A phenylalanine on one helix, together with a leucine and a tyrosine on another, marks the binding site on Altered inheritance of mitochondria protein 41 from Agaricomycetes. The binder is an 82-residue miniprotein that meets this site with its first and third helices.

Target sequence: MQELKGAMKSRDLLKSTAIRSVLSEVYAADKAASGAAPPSAVVGILRKAAARRTDAAAEFRKASREELAAKELQEAAILQSFLPPLLPEADIDRVLKDVLASPSVSEAIAKGPPQKALGQVFKAFYAQVDKSSVDPELVRRRTQALLAHA

Starting binder: SAMERLAEAIRRLSHALVDFGEAGGRDPELKREVRRELRRFKRELAAYRRARRRGEEPALDPGMRTYLFLFAALAEAFEENQ

Predicted complex (target, then binder):
Amino acid sequence: MQELKGAMKSRDLLKSTAIRSVLSEVYAADKAASGAAPPSAVVGILRKAAARRTDAAAEFRKASREELAAKELQEAAILQSFLPPLLPEADIDRVLKDVLASPSVSEAIAKGPPQKALGQVFKAFYAQVDKSSVDPELVRRRTQALLAHA
Amino acid sequence: SAMERLAEAIRRLSHALVDFGEAGGRDPELKREVRRELRRFKRELAAYRRARRRGEEPALDPGMRTYLFLFAALAEAFEENQ
């Protein structure tokens, strides 16, 4: 009966625990919002939960607590296995270059203040690309890099 | 729509699984609730899949797929431990 969890693999127990922790956060978000959290919020919660464990592992390694660091990394890897793939930098650049070349955005860049131009770029980018499929910090960095070389 | 009913079934099952686990995983009334919501989830998933094959529903977006994968893993663990 316990062939998956009992004698063979503590990883399955770690998996159940990590998943339940994430679902508890989703449940709390649903109740706090007096409604249902959107599916994109679930992906966001999962990414943050995995990142917290990676950060904790780094802290444990600094403290020479290697066993604890390894546990945190195992849980992070479990959570990451459920995440949809992220759009790679090359694909982000391709879409950004199309956005930057569009008439409305290129005019905003030429005429407006830089911060307003960035807002127009992000609006156009996220109209084409699912927010849950990209690292938003990478999108910001690539946008600034491409604008600096224009 | 079948997609909306599936989404609701996923939420209900999630809440039942969390309630059961927080109560220590031995409360028989909460266990019955999980079983009830699991049957509903399976029914709605099958209905969504039929509607999908008939072209009446779109594919699941990445967020909903992630949600479904998380629940499938927990539901499988629940069934193995009952």
């Amino acid at each position: 009966m316990q062939e998956l969890k009992g004698a063979m693999k503590s990883r399955d127990l770690l998996k159940s625990t990590a998943i339940r922790s994430v679902l508890s956060e989703v449940y709390a978000a649903d109740k706090a919002a007096s409604g249902a959290a959107p599916p994109s919020a679930v992906v966001g919660i999962l990414r943050k939960a995995a990142a917290r464990r990676t950060d904790a592992a780094a802290e444990f390694r600094k403290a020479s607590r290697e066993e604890l660091a390894a546990k945190e990394l195992q849980e992070a890897a479990i959570l990451q296995s459920f995440l949809p793939p992220l759009l790679p930098e090359a694909d982000i650049d391709r879409v950004l270059k199309d956005v930057l070349a569009s008439p409305s955005v290129s005019e905003a860049i030429a005429k407006g203040p830089p911060q307003k131009a960035l807002g127009q770029v992000f609006k156009a980018f996220y109209a084409q690309v699912d927010k849950s499929s990209v690292d938003p910090e990478l999108v910001r960095r690539r946008t600034q890099a491409l604008l600096a070389h224009a | 729509s079948a997609m909306e009913r599936l989404a609701e079934a996923i939420r209900r099952l999630s809440h039942a699984l969390v309630d059961f686990g927080e109560a220590g995983g031995r409360d028989p009334e909460l266990k019955r609730e999980v079983r009830r919501e699991l049957r509903r989830f399976k029914r709605e998933l099958a209905a969504y899949r039929r509607a999908r094959r008939r072209g009446e529903e779109p594919a699941l977006d990445p967020g909903m797929r992630t949600y479904l994968f998380l629940f499938a893993a927990l539901a499988e663990a629940f069934e193995e431990n009952q």

Every structure and change in binding described here is computed rather than measured. Each variant carries one swap in the binder and is compared with the parent, the best design so far, which it replaces only if it ranks higher.

## Variant 1

Problem: How should Leu70Trp rank against the parent in predicted binding?

Solution: Below it. Leu70, on binder helix 3, rests against the target's Ile19, Leu23 and Phe82. With tryptophan there, the binder cannot be placed with confidence. Both side chains are hydrophobic, so the likely trouble is the bulk and rigid shape of the indole ring.

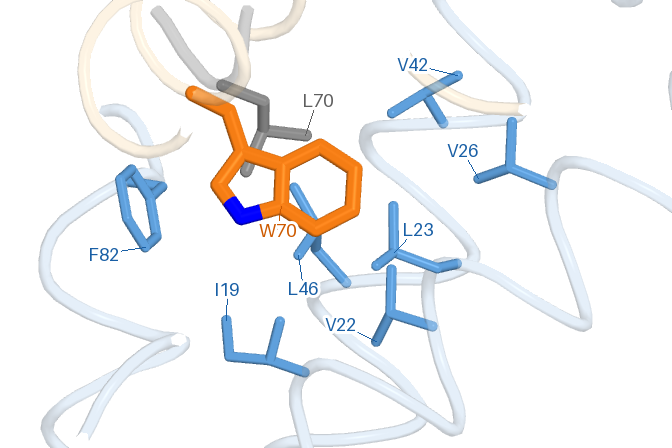
Leu70Trp is shown with the old side chain in gray, the new one in orange, and target residues including Ile19, Leu23 and Phe82 in blue. The close-ups each come from a single predicted structure, whose polar contacts are dashed; the discussion ignores those that don't recur across predictions.

## Variant 2

Problem: Is Asp61Ser expected to leave the target more firmly bound?

Solution: No, about as firmly. Asp61 sits in a binder loop and only grazes the target's Pro39, as does serine. The negative charge seems to matter little at this edge of the interface.

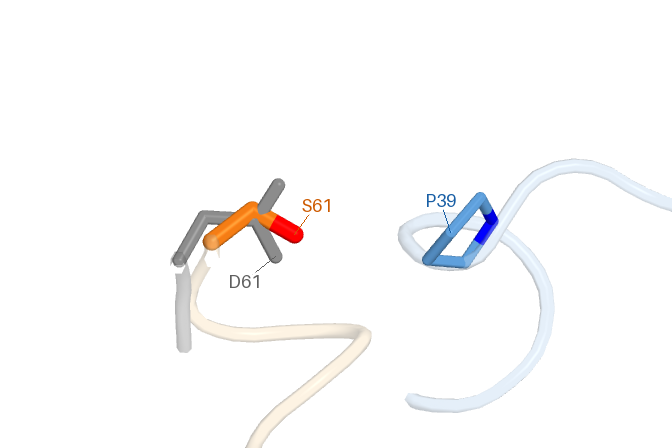
Asp61Ser is shown beside the target's Pro39.

## Variant 3

Problem: Should Leu70Lys bind worse than the parent?

Solution: Yes, it is predicted to bind far worse, and no reliable pose emerges. The target's Ile19, Leu23 and Phe82 offer leucine a nonpolar seat. Lysine would probably have to shed water from its charged tip there with little in return.

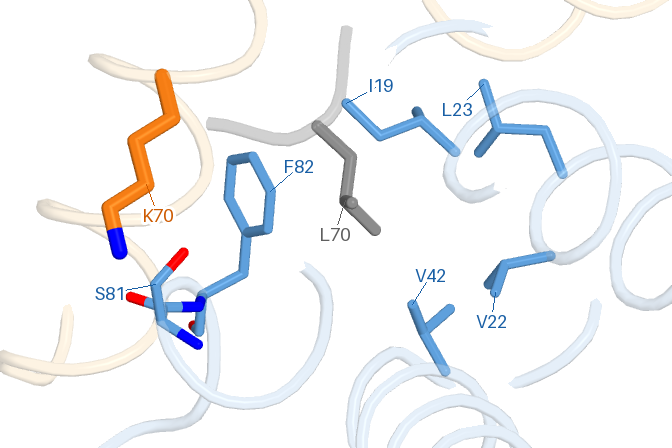
Leu70Lys is laid onto the parent's pose, near the target's Ile19, Leu23 and Phe82.

## Variant 4

Problem: Can Val18Ser be regarded as beneficial for engaging the target?

Solution: No, it is predicted to be detrimental. Val18, on binder helix 1, lies against the target's Leu23 and Tyr27, whereas the serine variant's placement is uncertain. A smaller, polar side chain presumably covers that hydrophobic surface poorly.

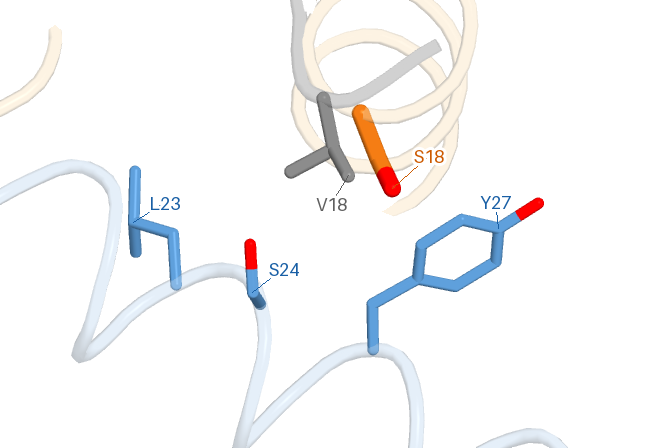
Val18Ser is overlaid on the parent's pose, with the target's Leu23, Ser24 and Tyr27.

## Variant 5

Problem: Does Asn81Ile improve predicted binding?

Solution: No, it makes it worse. Asn81, near the end of binder helix 3, has no steady contact with the target, yet isoleucine leaves the complex without a dependable pose. The contacts do not explain this loss.

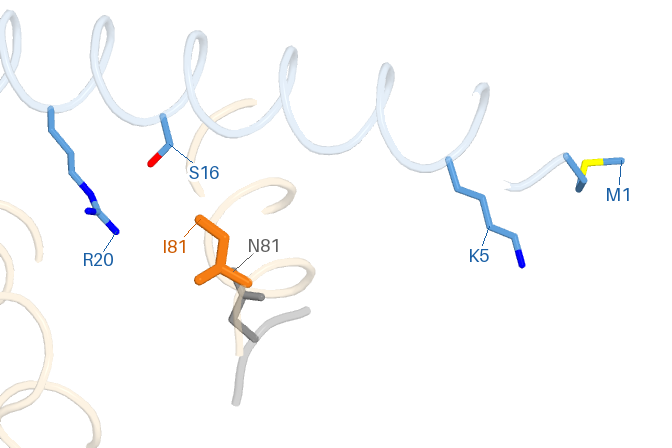
Asn81Ile is shown with the target's Met1, Lys5, Ser16 and Arg20.

## Variant 6

Problem: Where should His15Arg rank relative to the parent?

Solution: Above it in predicted binding, so the swap is carried forward. His15, on binder helix 1, leans on the target's Tyr27 and hydrogen-bonds to its Asp30. Arginine keeps only the Tyr27 contact. Elsewhere, binder Ala77 meets target Leu14, while binder Leu70 and Leu74 lose touch with target Ile19. These mixed changes give no clear reason for the gain.

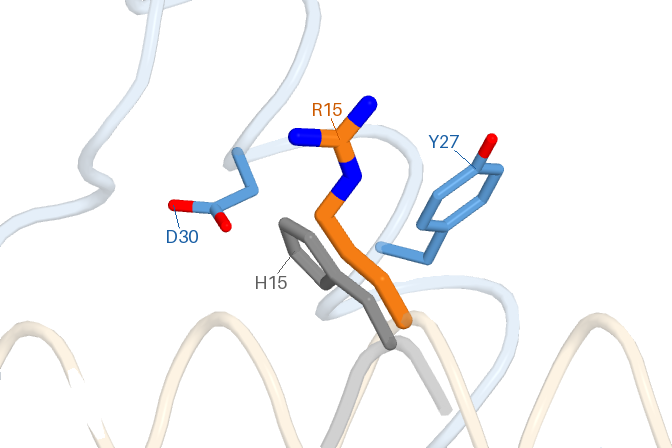
His15Arg is shown beside the target's Tyr27 and Asp30.

## Variant 7

Problem: Does Gly63Val hold the target more firmly than the parent does?

Solution: No, far less firmly, according to the prediction. Gly63, on binder helix 3, just brushes the target's Pro39 and Val43, and the valine variant finds no convincing pose. Lacking a side chain, glycine may allow a close approach that a branched residue blocks.

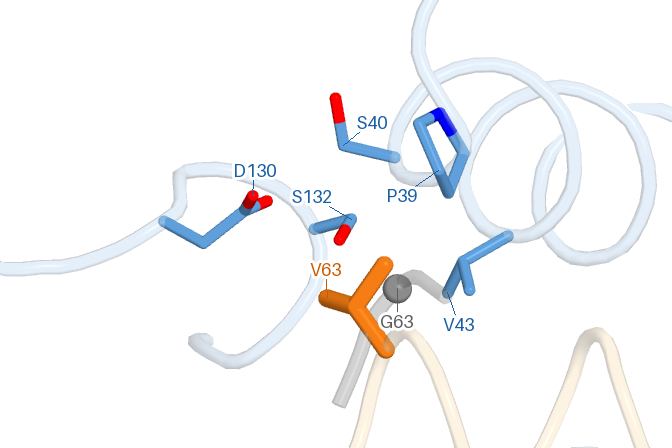
Gly63Val is shown with target residues including Pro39, Ser40 and Val43.

## Variant 8

Problem: Is Ala73Ile expected to bind worse than the parent?

Solution: Yes, far worse. The methyl group of Ala73, on binder helix 3, sits against the target's Phe82. With isoleucine, the arrangement of the two proteins becomes uncertain, which suggests there is room for only a small side chain beside that ring.

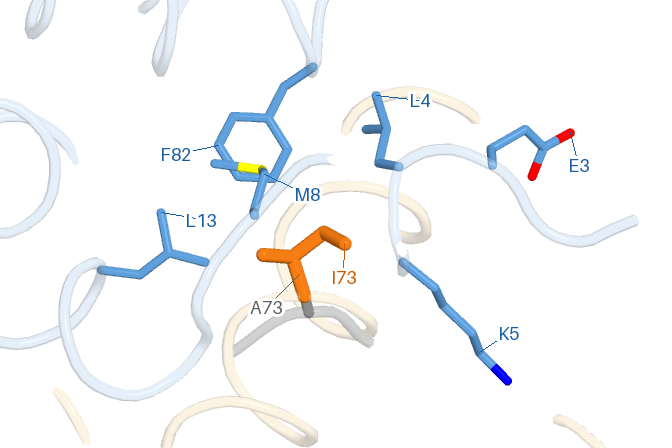
Ala73Ile is shown with target residues including Met8, Leu13 and Phe82.

## Variant 9

Problem: Can Arg15Thr be counted as a benefit to binding?

Solution: No, it is predicted to be inconsequential, and arginine stays. Threonine touches the target's Tyr27 as arginine does, though binder Arg11 loses its contact with target Ala36. Since a short, neutral residue does about as well, arginine's advantage over histidine is unlikely to rest on charge or length.

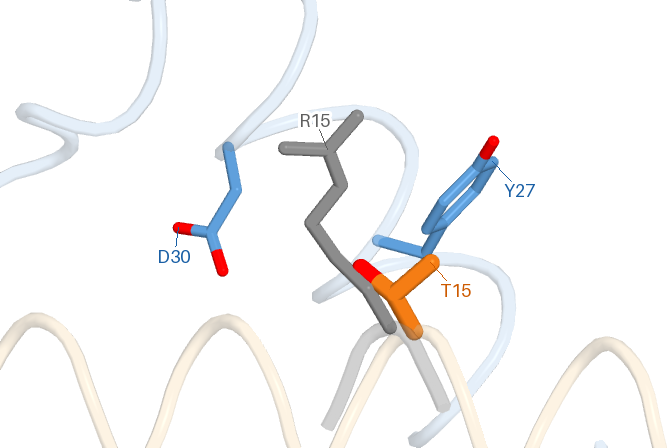
Arg15Thr is shown beside the target's Tyr27 and Asp30.

## Variant 10

Problem: Does Ala7Leu improve binding to the target?

Solution: Yes, predicted binding improves, and this variant becomes the parent. Neither alanine nor leucine at this position on binder helix 1 touches the target consistently, so the contacts leave the gain unexplained. An effect on the binder's own packing is one possibility.

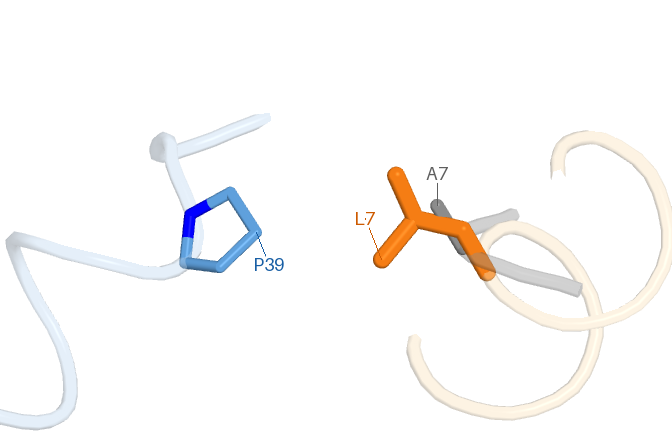
Ala7Leu is shown with the target's Pro39.

## Variant 11

Problem: How should Phe71Thr be ranked against the parent?

Solution: Far above it in predicted binding, and the swap is kept. Phe71, on binder helix 3, presses on the target's Leu23, which threonine hardly reaches.

The pose shifts, and helix 1 gains contacts: binder Leu7 meets target Pro39, binder Arg15 forms a salt bridge with target Asp30, and binder Val18 reaches target Ser24. In exchange, binder Tyr67 leaves target Pro39, and binder Ala77 leaves target Ser10 and Leu14. The large ring may have propped the binder in a less favorable position, so a side chain can touch the target without helping.

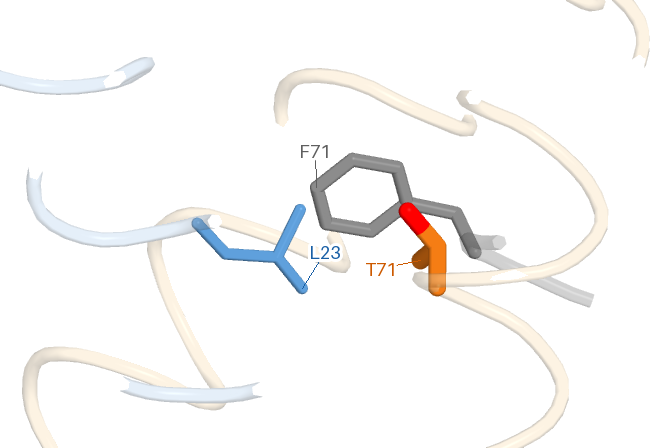
Phe71Thr is shown beside the target's Leu23.

## Variant 12

Problem: Is the target predicted to be bound more firmly with Tyr67Val?

Solution: No, less firmly. Tyr67, on binder helix 3, spans the target's Leu23, Val26 and Val42, while valine reaches only Val42. Binder Leu7 and Arg11 also lose their hold on the target's Ala36, Ala37 and Pro39. New contacts from binder Ser14, Val18 and Asp61 apparently cannot make up for this. Valine seems too short to cover the patch.

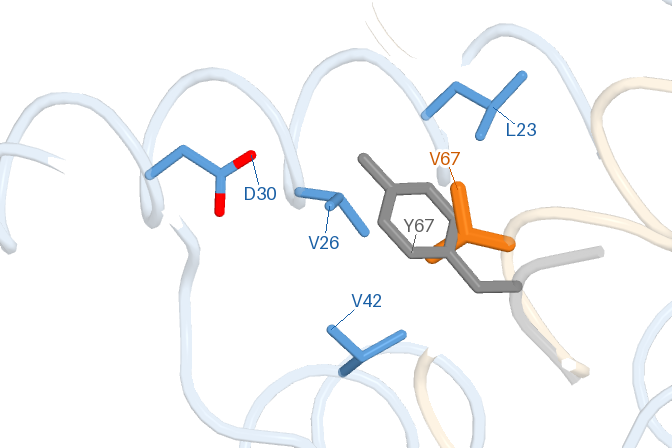
Tyr67Val is shown with the target's Leu23, Val26, Asp30 and Val42.

## Variant 13

Problem: Should Leu74Glu bind the target worse than the parent?

Solution: No, predicted binding is about the same, and leucine stays. Leu74, on binder helix 3, lies against the target's Ser16, Arg20 and Leu23. Glutamate keeps these contacts and adds a hydrogen bond to Ser16 and a salt bridge with Arg20. Target Leu23 also gains binder Ser14 as a neighbor and loses binder Leu70. The new polar bonds may only repay the cost of drawing a charge partly out of water.

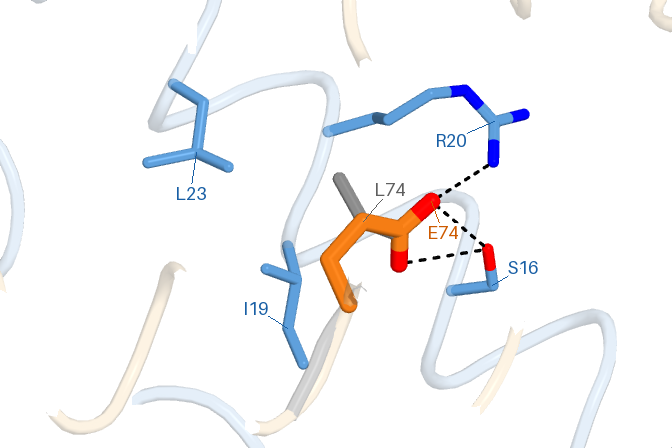
Leu74Glu is shown with the target's Ser16, Ile19, Arg20 and Leu23.

## Variant 14

Problem: Is Leu70Ile beneficial for engaging the target?

Solution: No, it makes little predicted difference. In this parent, binder Leu70 nestles among the target's Ile19, Leu23, Leu46 and Phe82. Isoleucine keeps Leu23 and Phe82, while binder Leu74 picks up target Ile19 and binder Ser14 meets target Leu23. A nonpolar residue of the same size appears to serve, perhaps helped by those neighbors.

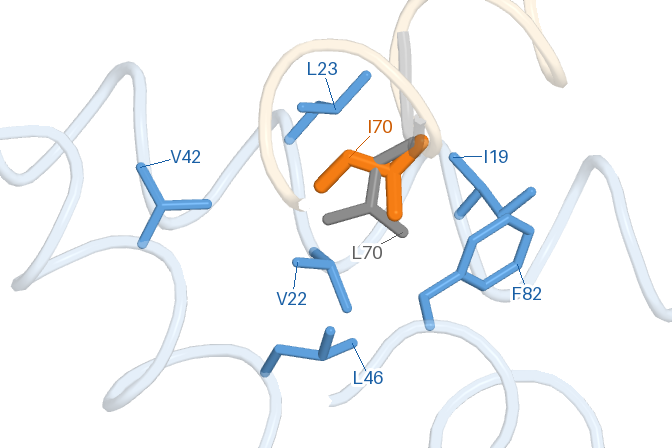
Leu70Ile is shown among target residues including Ile19, Leu23, Leu46 and Phe82.

## Variant 15

Problem: Does Phe69Ile improve the computed binding?

Solution: No, it is roughly neutral. Either residue at this position on binder helix 3 touches the target's Phe82, so an aromatic pairing seems unnecessary. Binder Thr66 loses its hydrogen bond to the Phe82 backbone, and binder Leu70 parts from target Leu46, at no evident cost.

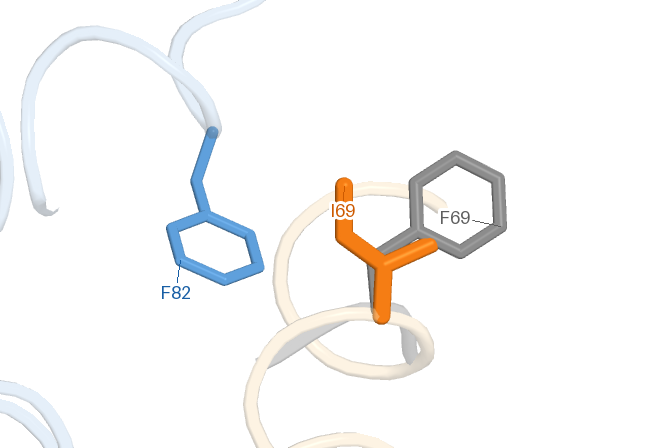
Phe69Ile is shown beside the target's Phe82.

## Variant 16

Problem: Where does Asp19Gly rank against the parent in predicted binding?

Solution: About level with it. Asp19, on binder helix 1, lies against the target's Tyr27 and hydrogen-bonds to it. Glycine makes no lasting contact, and binder Val18 also lets go of Tyr27. The hydrogen bond may be worth little because water can satisfy both partners.

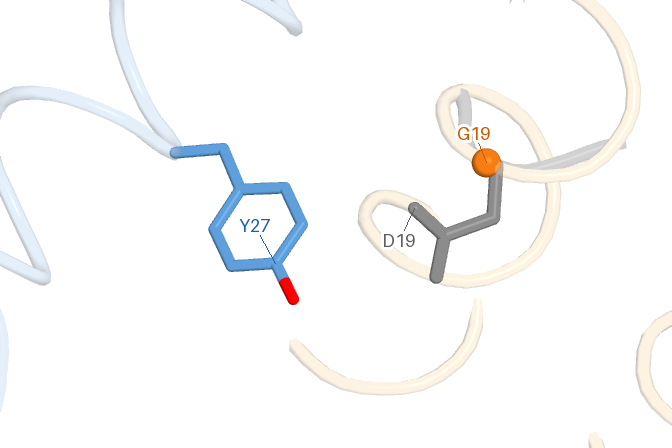
Asp19Gly is shown beside the target's Tyr27.

## Variant 17

Problem: In the current parent, does Leu70Trp leave the target more firmly bound?

Solution: No, it is predicted to be held far less firmly. Tryptophan keeps leucine's contacts with the target's Ile19, Leu23, Leu46 and Phe82 and adds Val22. Binder Tyr67 gains target Pro39, and binder Ala77 gains target Ser10 and Leu13. However, the binder's Val18, Asp19 and Pro62 lose their packing against the target's Ser24, Tyr27 and Pro84, respectively. The large ring probably fits only by unsettling the rest of the interface.

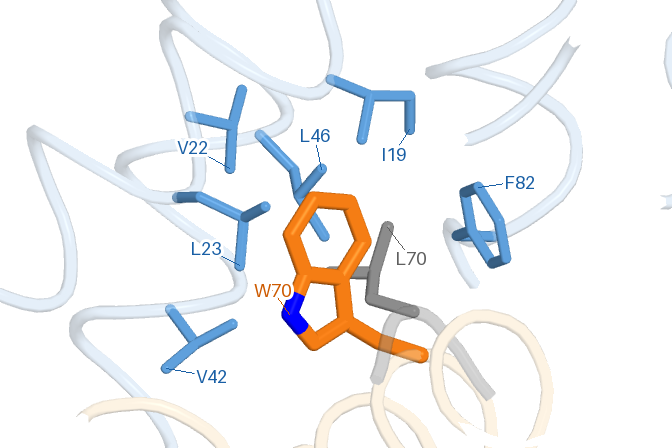
Leu70Trp is shown among target residues including Ile19, Val22, Leu23, Leu46 and Phe82.

## The best design

The best design is Variant 11, which carries Ala7Leu + His15Arg + Phe71Thr. It is predicted to bind far better than the starting binder, and its interface is modelled with confidence.

Final binder: SAMERLLEAIRRLSRALVDFGEAGGRDPELKREVRRELRRFKRELAAYRRARRRGEEPALDPGMRTYLFLTAALAEAFEENQ

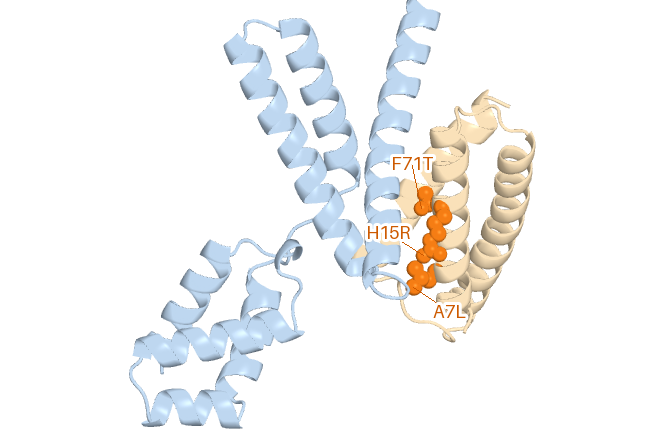
The whole final complex is shown with the target in pale blue, the binder in pale orange, and the side chains that differ from the start as orange spheres.

## What this target wants

The predictions favor a closely fitted hydrophobic core on binder helix 3. Position 70 suits leucine or isoleucine against the target's Leu23 and Phe82, and fares poorly with tryptophan or lysine. Position 67 does better with tyrosine's reach than with valine. Around this core, smaller residues are favored: glycine over valine at 63, alanine over isoleucine at 73, and threonine over phenylalanine at 71.

On binder helix 1, the predictions favor nonpolar valine over serine at 18, against the target's Leu23 and Tyr27, and leucine over alanine at 7. Arginine beats histidine at 15, although threonine matches it in the parent where they are compared.

Binder positions 19, 61, 69 and 74 each tolerate the one swap tried, and extra polar bonds at 74 bring no predicted gain. Isoleucine at 81 is disfavored for reasons the contacts do not reveal. Above all, the predictions argue against putting charge at position 70 or adding bulk where helix 3 lies close to the target.